The nanobody covered a largely hydrophobic surface on a winged helix-turn-helix transcriptional regulator from Butyrivibrio, running from the N-terminal helix to a leucine-rich loop near the C-terminus. All structures described here were computed, and every statement about binding rests on a prediction, with nothing measured.

Target sequence: MELSDILFKFDDMLDDFVYKKIWSSLSKQDKEVVLAIKKDETKVSEICKKTGMTFSIFSRYRDRLIKRGIIMSSGHGYVSLLLPRFEIVANTYV

Starting nanobody, numbered sequentially along its chain: QVQLVESGGGLVQAGGSLRLSCAASGRTFSIFAMGWFRQAPGKERESVAAILLSLGLTHYADSVKGRFTISRDNSKNTVYLQMNSLKPEDTAVYYCAALAGIPGRPGEYIDYWGQGTQVTVSS

Backbone model:
């Protein structure tokens, strides 16, 4: 009941225009990290392999993306996308 | 777990102002949106204002547009509701809410709620 009320308000805010604005605010390297994350959680080692980043370089982008609310740490060396539907939406901009 | 603690409620005369605060603590890294809801006696709980933390984008109920402003601090762990030009019909218990992702469960969300703070506007 309460969850559906708050989700309804925020789902209205997360339209295609808002997602396009979020995407355009990301650096090229931020976008590479986001595009390496699957619908489910993704291992950091897989992201580093796909992007060519070292772990230390990746950690700086991860920390920035977490602070912005784009990704979250899933524990045990995994990350996932935080925003609803973002895996699908981000792939439309490639 | 996330805990939300509201403060700033009270008694104020019509036309006055109050500022509500909501401090989030615990595992706050997964919160992507926060908002304020209110419930007057005998009425359904209704949304008041919401903020998307990543861009600071805001949304307001029509009844409060131009009078209330939602904002956040630099840490993004505290949000505020500035309530100006208060009317007796704004009298309600005001609740802070947060919407968070669930680690390991992409596309699934959980909401957290504060205890509520009473706002009373006398004529």
């Amino acid at each position: 009941m309460e969850l559906s009320d708050i989700l309804f308000k925020f789902d209205d805010m997360l339209d295609d225009f808002v997602y396009k604005k979020i995407w355009s605010s990301l650096s090229k390297q931020d976008k590479e990290v986001v595009l390496a994350i699957k619908k489910d959680e993704t291992k950091v080692s897989e992201i580093c392999k796909k992007t060519g980043m070292t772990f230390s370089i990746f950690s700086r982008y991860r920390d920035r993306l977490i602070k912005r609310g784009i990704i979250m740490s899933s524990g045990h060396g995994y990350v996932s996308l935080l925003l609803p539907r973002f895996e699908i939406v981000a792939n439309t901009y490639v | 777990q996330v805990q939300l603690v509201e403060s700033g409620g009270g008694l104020v005369q019509a036309g006055g102002s109050l500022r509500l605060s909501c401090a989030a603590s615990g595992r706050t890294f997964s919160i992507f949106a926060m908002g304020w809801f209110r419930q007057a006696p005998g009425k359904e709980r209704e949304s008041v204002a919401a903020i998307l933390l990543s861009l600071g984008l805001t949304h307001y109920a029509d009844s409060v547009k131009g009078r209330f402003t939602i904002s956040r601090d630099n840490s993004k762990n505290t949000v505020y509701l500035q309530m100006n030009s208060l009317k007796p019909e704004d009298t309600a218990v005001y609740y802070c809410a947060a919407l968070a992702g669930i680690p390991g469960r992409p596309g699934e969300y959980i909401d957290y709620w504060g205890q509520g703070t009473q706002v009373t506007v006398s004529s």

At the start, binder Ala33, Ala50 and Leu99 surrounded target Phe10, and binder His59 lay against Lys9 and Met13 of the same target helix. Binder Phe32 covered target Leu14 and the loop from Leu82 to Pro84. In CDR3, Tyr109 bridged target Leu7 and Pro84, while Asp111 rested on target Leu3.

## Round 1: A33V+G101R

A33V+G101R gave a poorer predicted binder than the starting design. Ala33 in CDR1 had sat against target Phe10, and Gly101 in CDR3 had grazed target Met72 and Leu82. Both substitutions added bulk, and arginine brought charge to a nonpolar patch, but the variant could not be placed reliably enough to show the cause.

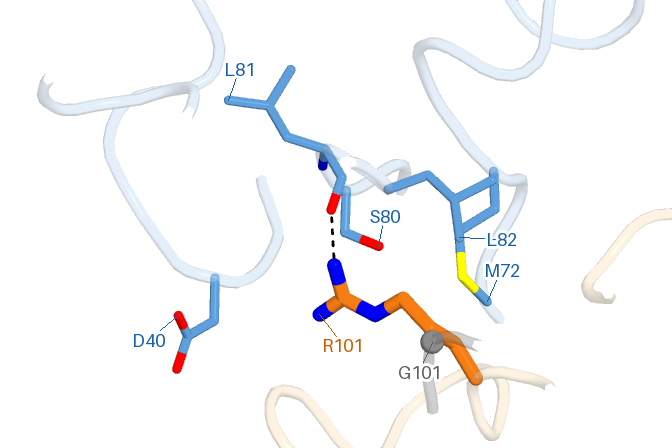
G101R is shown with the old residue in gray, the new one in orange, and target Asp40, Met72, Ser80, Leu81 and Leu82 in blue. Only one of the repeated predictions is pictured each time, with dashes for its possible hydrogen bonds; the text follows the consensus of the predictions, so the two can differ.

## Round 2: F29G+G101N

With F29G+G101N, the modelled interaction got weaker. Phe29 in CDR1 had only brushed target Ser73 and Leu82, and binder Gly101 was similarly peripheral. No dependable pose emerged. Removing the ring may have loosened CDR1, or a polar amide may have suited target Met72 and Leu82 poorly.

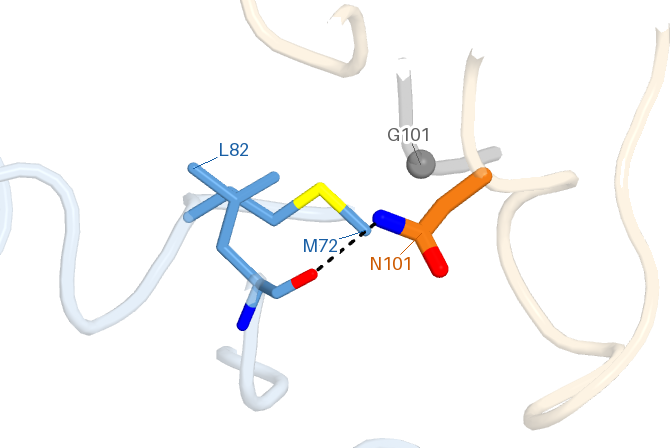
G101N is shown beside target Met72 and Leu82.

## Round 3: G35L+D111E

G35L+D111E was predicted to weaken binding greatly. Gly35 in CDR1 had been just within reach of target Phe10, and Asp111 in CDR3 had leaned on target Leu3. The new contacts were uncertain, although leucine may have needed more room than the glycine site offered.

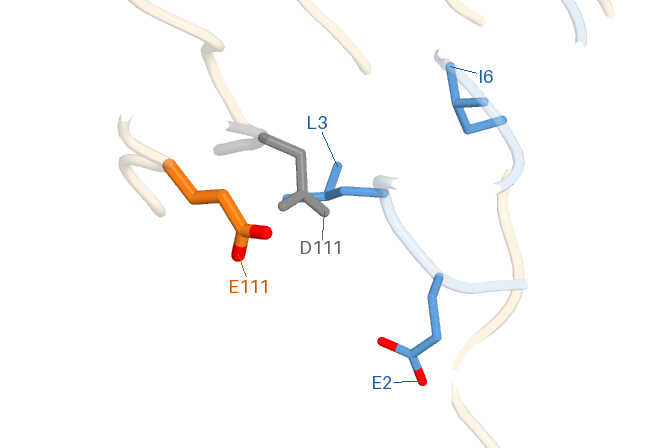
D111E appears with target Glu2, Leu3 and Ile6.

## Round 4: I51L+Y109M

The I51L+Y109M variant was far less likely to bind, by the model. Ile51 in CDR2 had made marginal contact with target Phe10 and Met13, whereas binder Tyr109 had lain against target Leu7 and Pro84. Flexible methionine may have replaced that flat ring badly, but without a trustworthy pose neither substitution could be singled out.

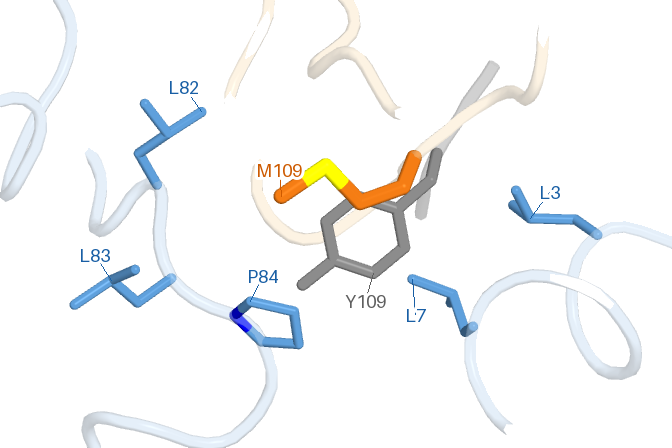
Y109M is drawn among target Leu3, Leu7, Leu82, Leu83 and Pro84.

## Round 5: I31D+Y109D

I31D+Y109D was predicted to destabilize the complex severely. Ile31 in CDR1 had skimmed target Leu82, close to the surface covered by binder Tyr109. The variant found no convincing placement. Carboxylates are costly to strip of water, which plausibly made the aspartates a poor match for this greasy region.

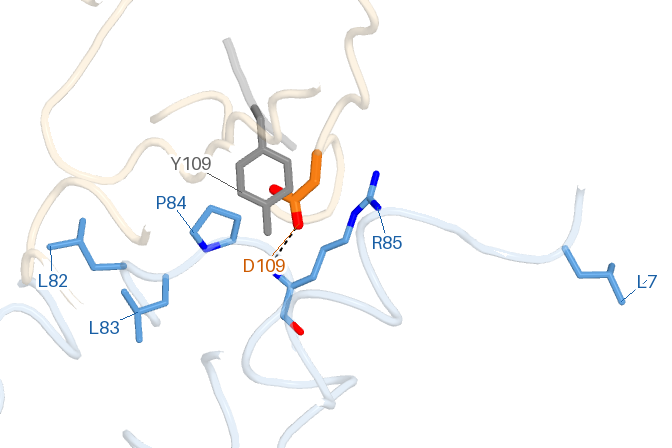
Y109D is shown with target Leu7 and Leu82 through Arg85.

## Round 6: G101A+Y109F

The CDR3 pair G101A+Y109F made a poorer predicted binder. It added a methyl group near target Met72 and Leu82 and removed the hydroxyl from the ring that had faced target Leu7 and Pro84. The pose was unresolved, and the old contacts did not explain the cost of such small changes.

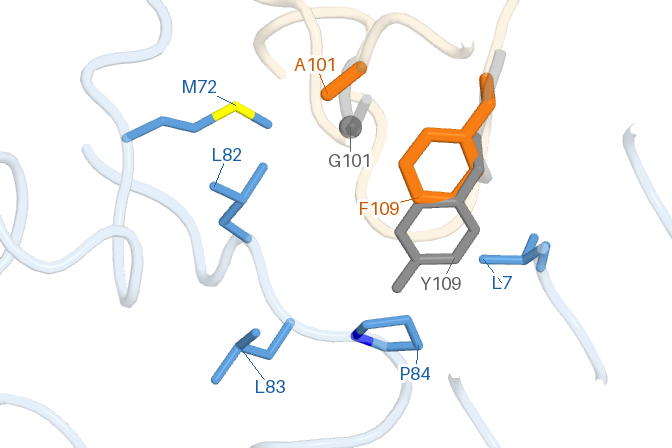
G101A+Y109F appears with target Leu7, Met72, Leu82, Leu83 and Pro84.

## Round 7: T58Y+P103E

After T58Y+P103E, the modelled interaction became much weaker. Thr58 in CDR2 had lightly touched target Met13, and Pro103 in CDR3 had skirted the target strand from Met72 to Ser74. No reliable new contacts were available. Since proline restricts the backbone, its loss could have disturbed the shape of CDR3.

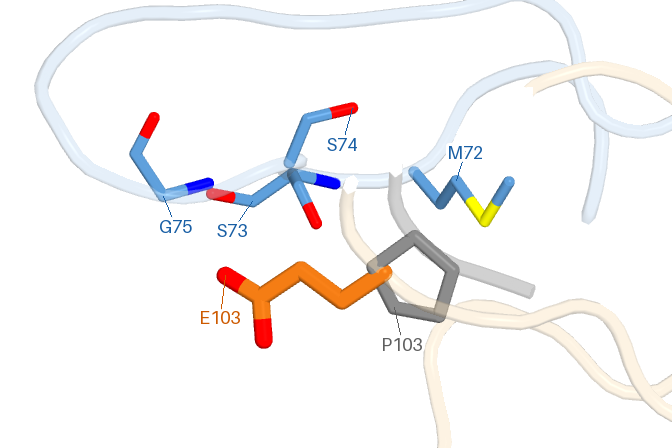
P103E is shown near target Met72 through Gly75, with the variant laid onto the earlier pose.

## Round 8: I31V+A33N+A50D

I31V+A33N+A50D produced a far poorer predicted binder, leaving the starting design as the running best. Binder Ile31 had been peripheral, but Ala33 in CDR1 and Ala50 in CDR2 had both pressed on target Phe10. Flanking that ring with an amide and a carboxylate was probably unfavorable, though the variant's placement remained uncertain.

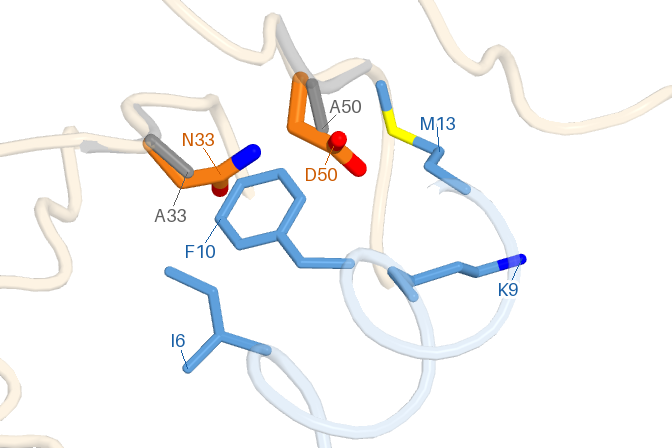
A33N+A50D, overlaid on the earlier pose, appears with target Ile6, Lys9, Phe10 and Met13.

## Round 9: F32L+H59D

F32L+H59D was predicted to strengthen binding and became the running best. In CDR2, Asp59 formed a salt bridge with target Lys9, which histidine had merely rested against, and kept the contact with target Met13. In CDR1, the smaller Leu32 retained target Leu82 and Pro84 but gave up Leu14 and Leu83. Binder Tyr109 also gained target Leu82. The charge pairing was a plausible source of the gain, although neither substitution was tested alone.

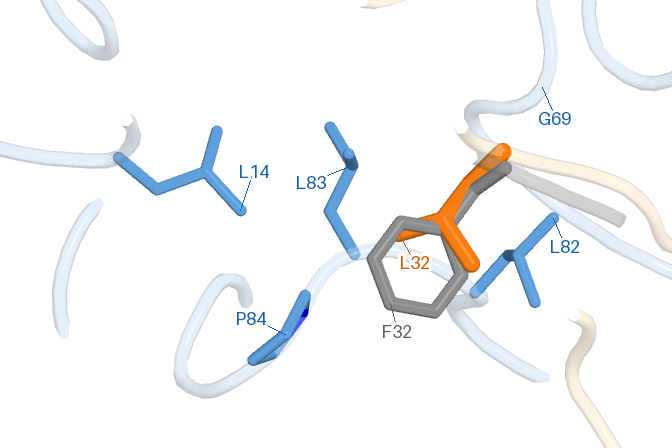
F32L is drawn with target Leu14, Gly69, Leu82, Leu83 and Pro84.

## Round 10: M34V+P103Q

Adding M34V+P103Q made the running best far less likely to bind, by the model. Met34 in CDR1 had only grazed target Phe10, as Pro103 in CDR3 had target Met72 and Ser73. With such light contacts before and no credible pose afterward, a change in the binder's own shape was one possible explanation.

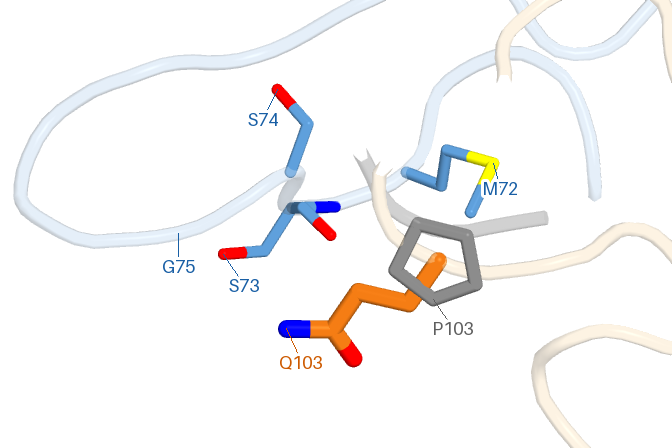
P103Q is shown beside target Met72, Ser73, Ser74 and Gly75.

## Round 11: A98P+G101E

A98P+G101E, both in CDR3, was predicted to destabilize the complex. The binder adopted a different pose, in which Pro98 brushed target Phe10 as well as Ile6, already within alanine's reach. Binder Glu101 had no lasting partner, whereas glycine had approached target Met72 and Leu82. Either the constrained backbone or the added charge could have prompted the move.

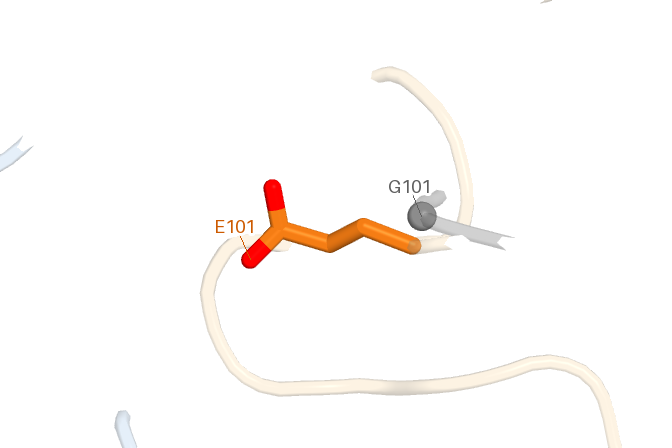
G101E is shown with the old binder laid onto the new pose and no target residue close enough to draw.

## Round 12: G101A+D111E

The modelled interaction got weaker with G101A+D111E. Binder Ala101 settled more closely on target Met72 and Leu82, and Glu111 kept aspartate's contact with target Ile6. Elsewhere, framework Arg45 lost its salt bridge to target Asp5, and binder Pro106 traded target Glu41 and Ser80 for Lys39. Closer local packing apparently did not offset those changes.

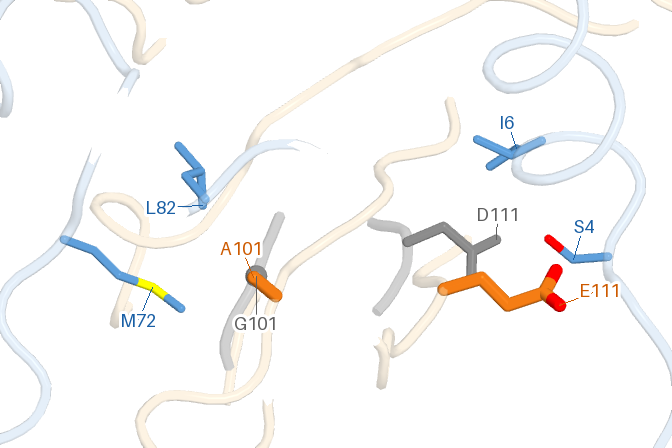
G101A+D111E appears with target Ser4, Ile6, Met72 and Leu82.

## Round 13: A33V+D111V

A33V+D111V yielded a poorer predicted binder. Binder Val33 stayed on target Phe10, and Val111 reached target Leu3 in addition to Ile6. However, the salt bridge from binder Arg45 to target Asp5 disappeared again, while binder Asp59 and Tyr109 left target Met13 and Leu82, respectively. These losses may have outweighed the extra hydrophobic contact.

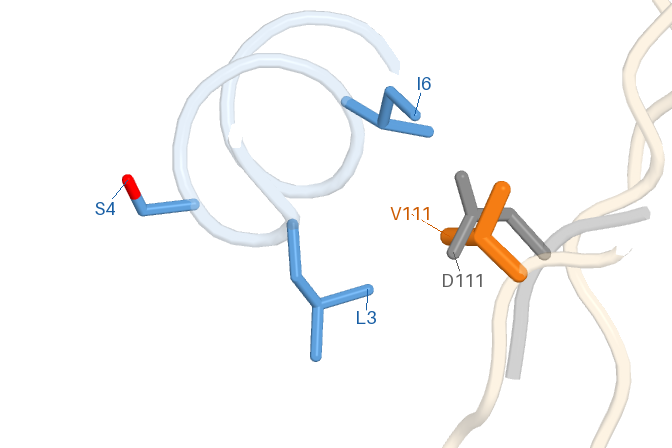
D111V is drawn beside target Leu3, Ser4 and Ile6.

## Round 14: L32Y+S54G

L32Y+S54G was predicted to weaken binding sharply. Leu32 in CDR1 had fitted against target Leu82 and Pro84, while Ser54 in CDR2 had touched target Ile22 and made backbone hydrogen bonds with target Arg68. The variant had no well-defined pose. Tyrosine may have crowded the target loop, or glycine may have made the bonded backbone too mobile.

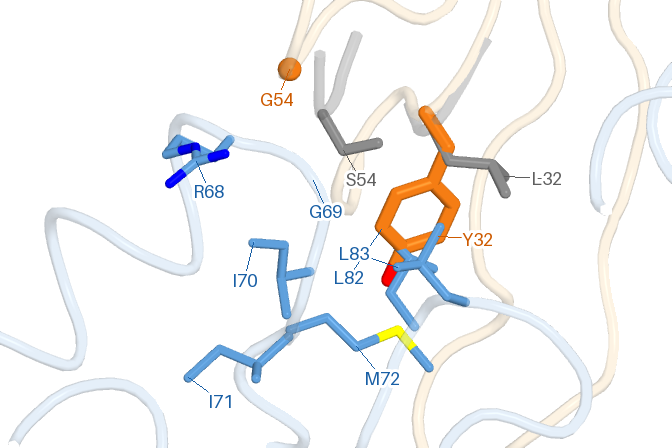
L32Y+S54G, laid onto the earlier pose, is shown with target Arg68 through Met72, Leu82 and Leu83.

## Round 15: F29D+A33M

F29D+A33M gave a better predicted binder, and both CDR1 substitutions were carried forward. Where alanine had reached only target Phe10, Met33 extended across target Ile6, Lys9, Phe10 and Met13. A long, unbranched side chain may have suited this helix face. Binder Asp29 kept a glancing contact with target Ile66 and approached the strand from Ile71 to Ser73. Nearby, binder Arg27 gained a hydrogen bond to the backbone of target Ser73, and binder Ser30 met target Met72. Either substitution could have contributed, despite losses such as binder Ala50 leaving target Phe10.

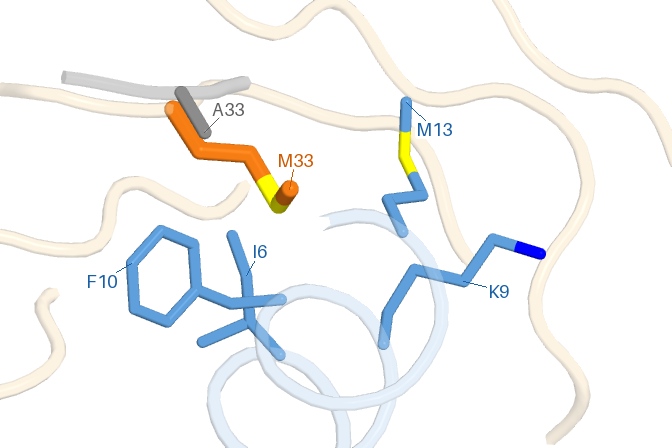
A33M is shown with target Ile6, Lys9, Phe10 and Met13.

## Round 16: G101Y+G104N

With G101Y+G104N in CDR3, the modelled interaction got far weaker. Binder Tyr101 lay against target Met72 and Leu82, which glycine had hardly reached. However, binder Gly104's backbone hydrogen bond to target Glu41 was gone, and Asn104 only skimmed target Met72 through Ser74. The pose shifted, and CDR1 lost contacts with target Lys9, Phe10 and Met72, suggesting that the altered loop was accommodated at its neighbor's expense.

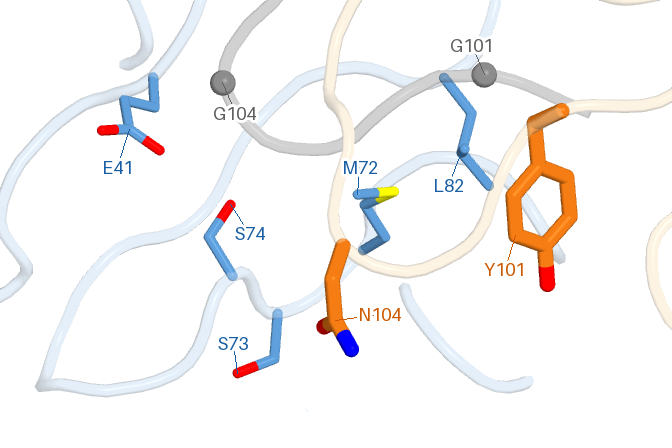
G101Y+G104N appears with target Glu41, Met72, Ser73, Ser74 and Leu82.

## Round 17: L32N+M33L+P103Q

L32N+M33L+P103Q was predicted to destabilize the complex greatly. Binder Leu32 had contacted target Phe10 and Leu82, Met33 had spanned the target's first helix, and Pro103 had rested on target Ser74. No firm pose was obtained. Added polarity, shorter reach and a looser CDR3 were all possible causes.

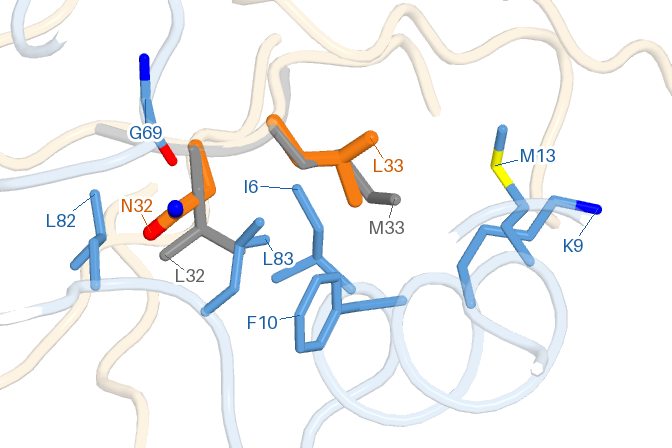
L32N+M33L, superimposed on the earlier pose, is drawn with target Ile6, Lys9, Phe10, Met13, Leu82 and Leu83.

## Round 18: G101Y+G104N+E108K

G101Y+G104N+E108K was predicted to stabilize the complex, and this variant became the running best. In a shifted pose, binder Tyr101 lay against target Lys39 and Met72 and hydrogen-bonded to the Lys39 backbone. Binder Asn104 only brushed target Asp40, without glycine's bond to Glu41. Binder Asp29 gained contact with target Met72 and a hydrogen bond to the Ser73 backbone, while binder Leu32 exchanged target Phe10 for Leu83.

Only E108K distinguished this variant from round 16, so it accounted for the reversal in this background. Yet neither glutamate nor lysine at this CDR3 position touched the target steadily, and direct contacts did not explain the effect. The charge reversal may have eased the loop's approach to target Asp40 and Glu41, or changed its preferred shape.

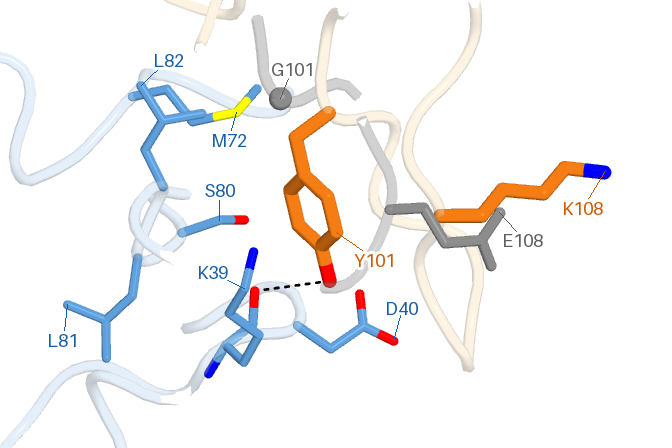
G101Y+E108K is shown with target Lys39, Asp40, Met72 and Ser80 through Leu82.

## Round 19: L99Y+P106G

L99Y+P106G left the design much less likely to bind, by the model. Both CDR3 positions kept their partners, with Tyr99 on target Leu3, Ser4 and Leu7 and Gly106 just reaching target Asp40. The losses lay elsewhere, as binder Leu32, Tyr101 and Pro103 stopped packing against target Leu83, Lys39 and Glu41, respectively. The larger ring or the freer backbone may have unsettled the surrounding loops.

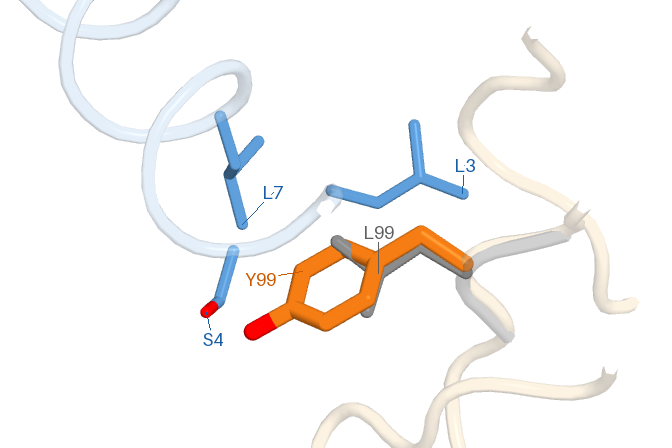
L99Y is drawn against target Leu3, Ser4 and Leu7.

## The final design

The overall best came from round 18. It carried F29D+F32L+A33M+H59D+G101Y+G104N+E108K and was a far better predicted binder than the start, with a confidently modelled interface.

Final sequence: QVQLVESGGGLVQAGGSLRLSCAASGRTDSILMMGWFRQAPGKERESVAAILLSLGLTDYADSVKGRFTISRDNSKNTVYLQMNSLKPEDTAVYYCAALAYIPNRPGKYIDYWGQGTQVTVSS

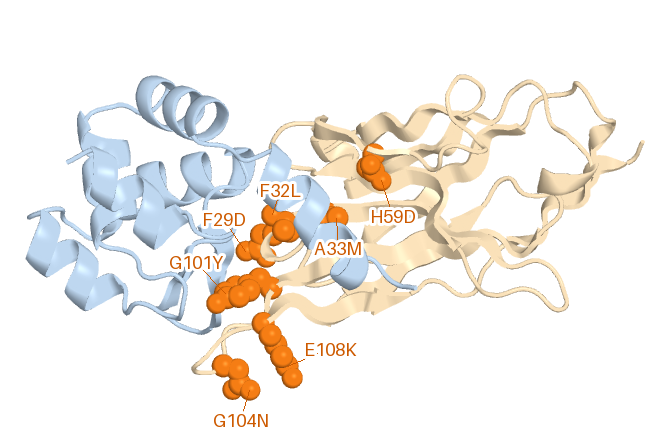
The whole final complex is shown with the target in pale blue, the binder in pale orange, and side chains that differ from the start as orange spheres.

## What the predictions favored

The predictions favored nonpolar cover over the target's first helix. In the final design, binder Met33 spanned target Leu3, Leu7 and Phe10, supported by binder Ala50, Leu52, Leu57 and Leu99. Binder Leu32 covered target Leu82 through Pro84. Binder Tyr109 rested on target Leu7 and hydrogen-bonded to target Lys39 and the Leu82 backbone.

Around this core, the favored designs supplied polar partners. Binder Asp59 paired with target Lys9, and binder Arg105 with target Glu41. Binder Arg27 and Asp29 bonded to the backbone of target Ser73, and binder Asp111 to target Leu3 and Ser4. In CDR3, Tyr101 and Asn104 were favored only with Lys108, so they are best treated as a set.

The model disfavored variants that put asparagine or aspartate into the binder's hydrophobic face at positions 32, 33, 50 or 109, or tyrosine at 32 or 99. Every variant replacing binder Pro103, Pro106, Tyr109 or Asp111 was also a poorer predicted binder. Because these substitutions came in combination, each caution is tentative, but the pattern favored aliphatic packing in the center, matched charges at the rim and retention of the CDR3 prolines.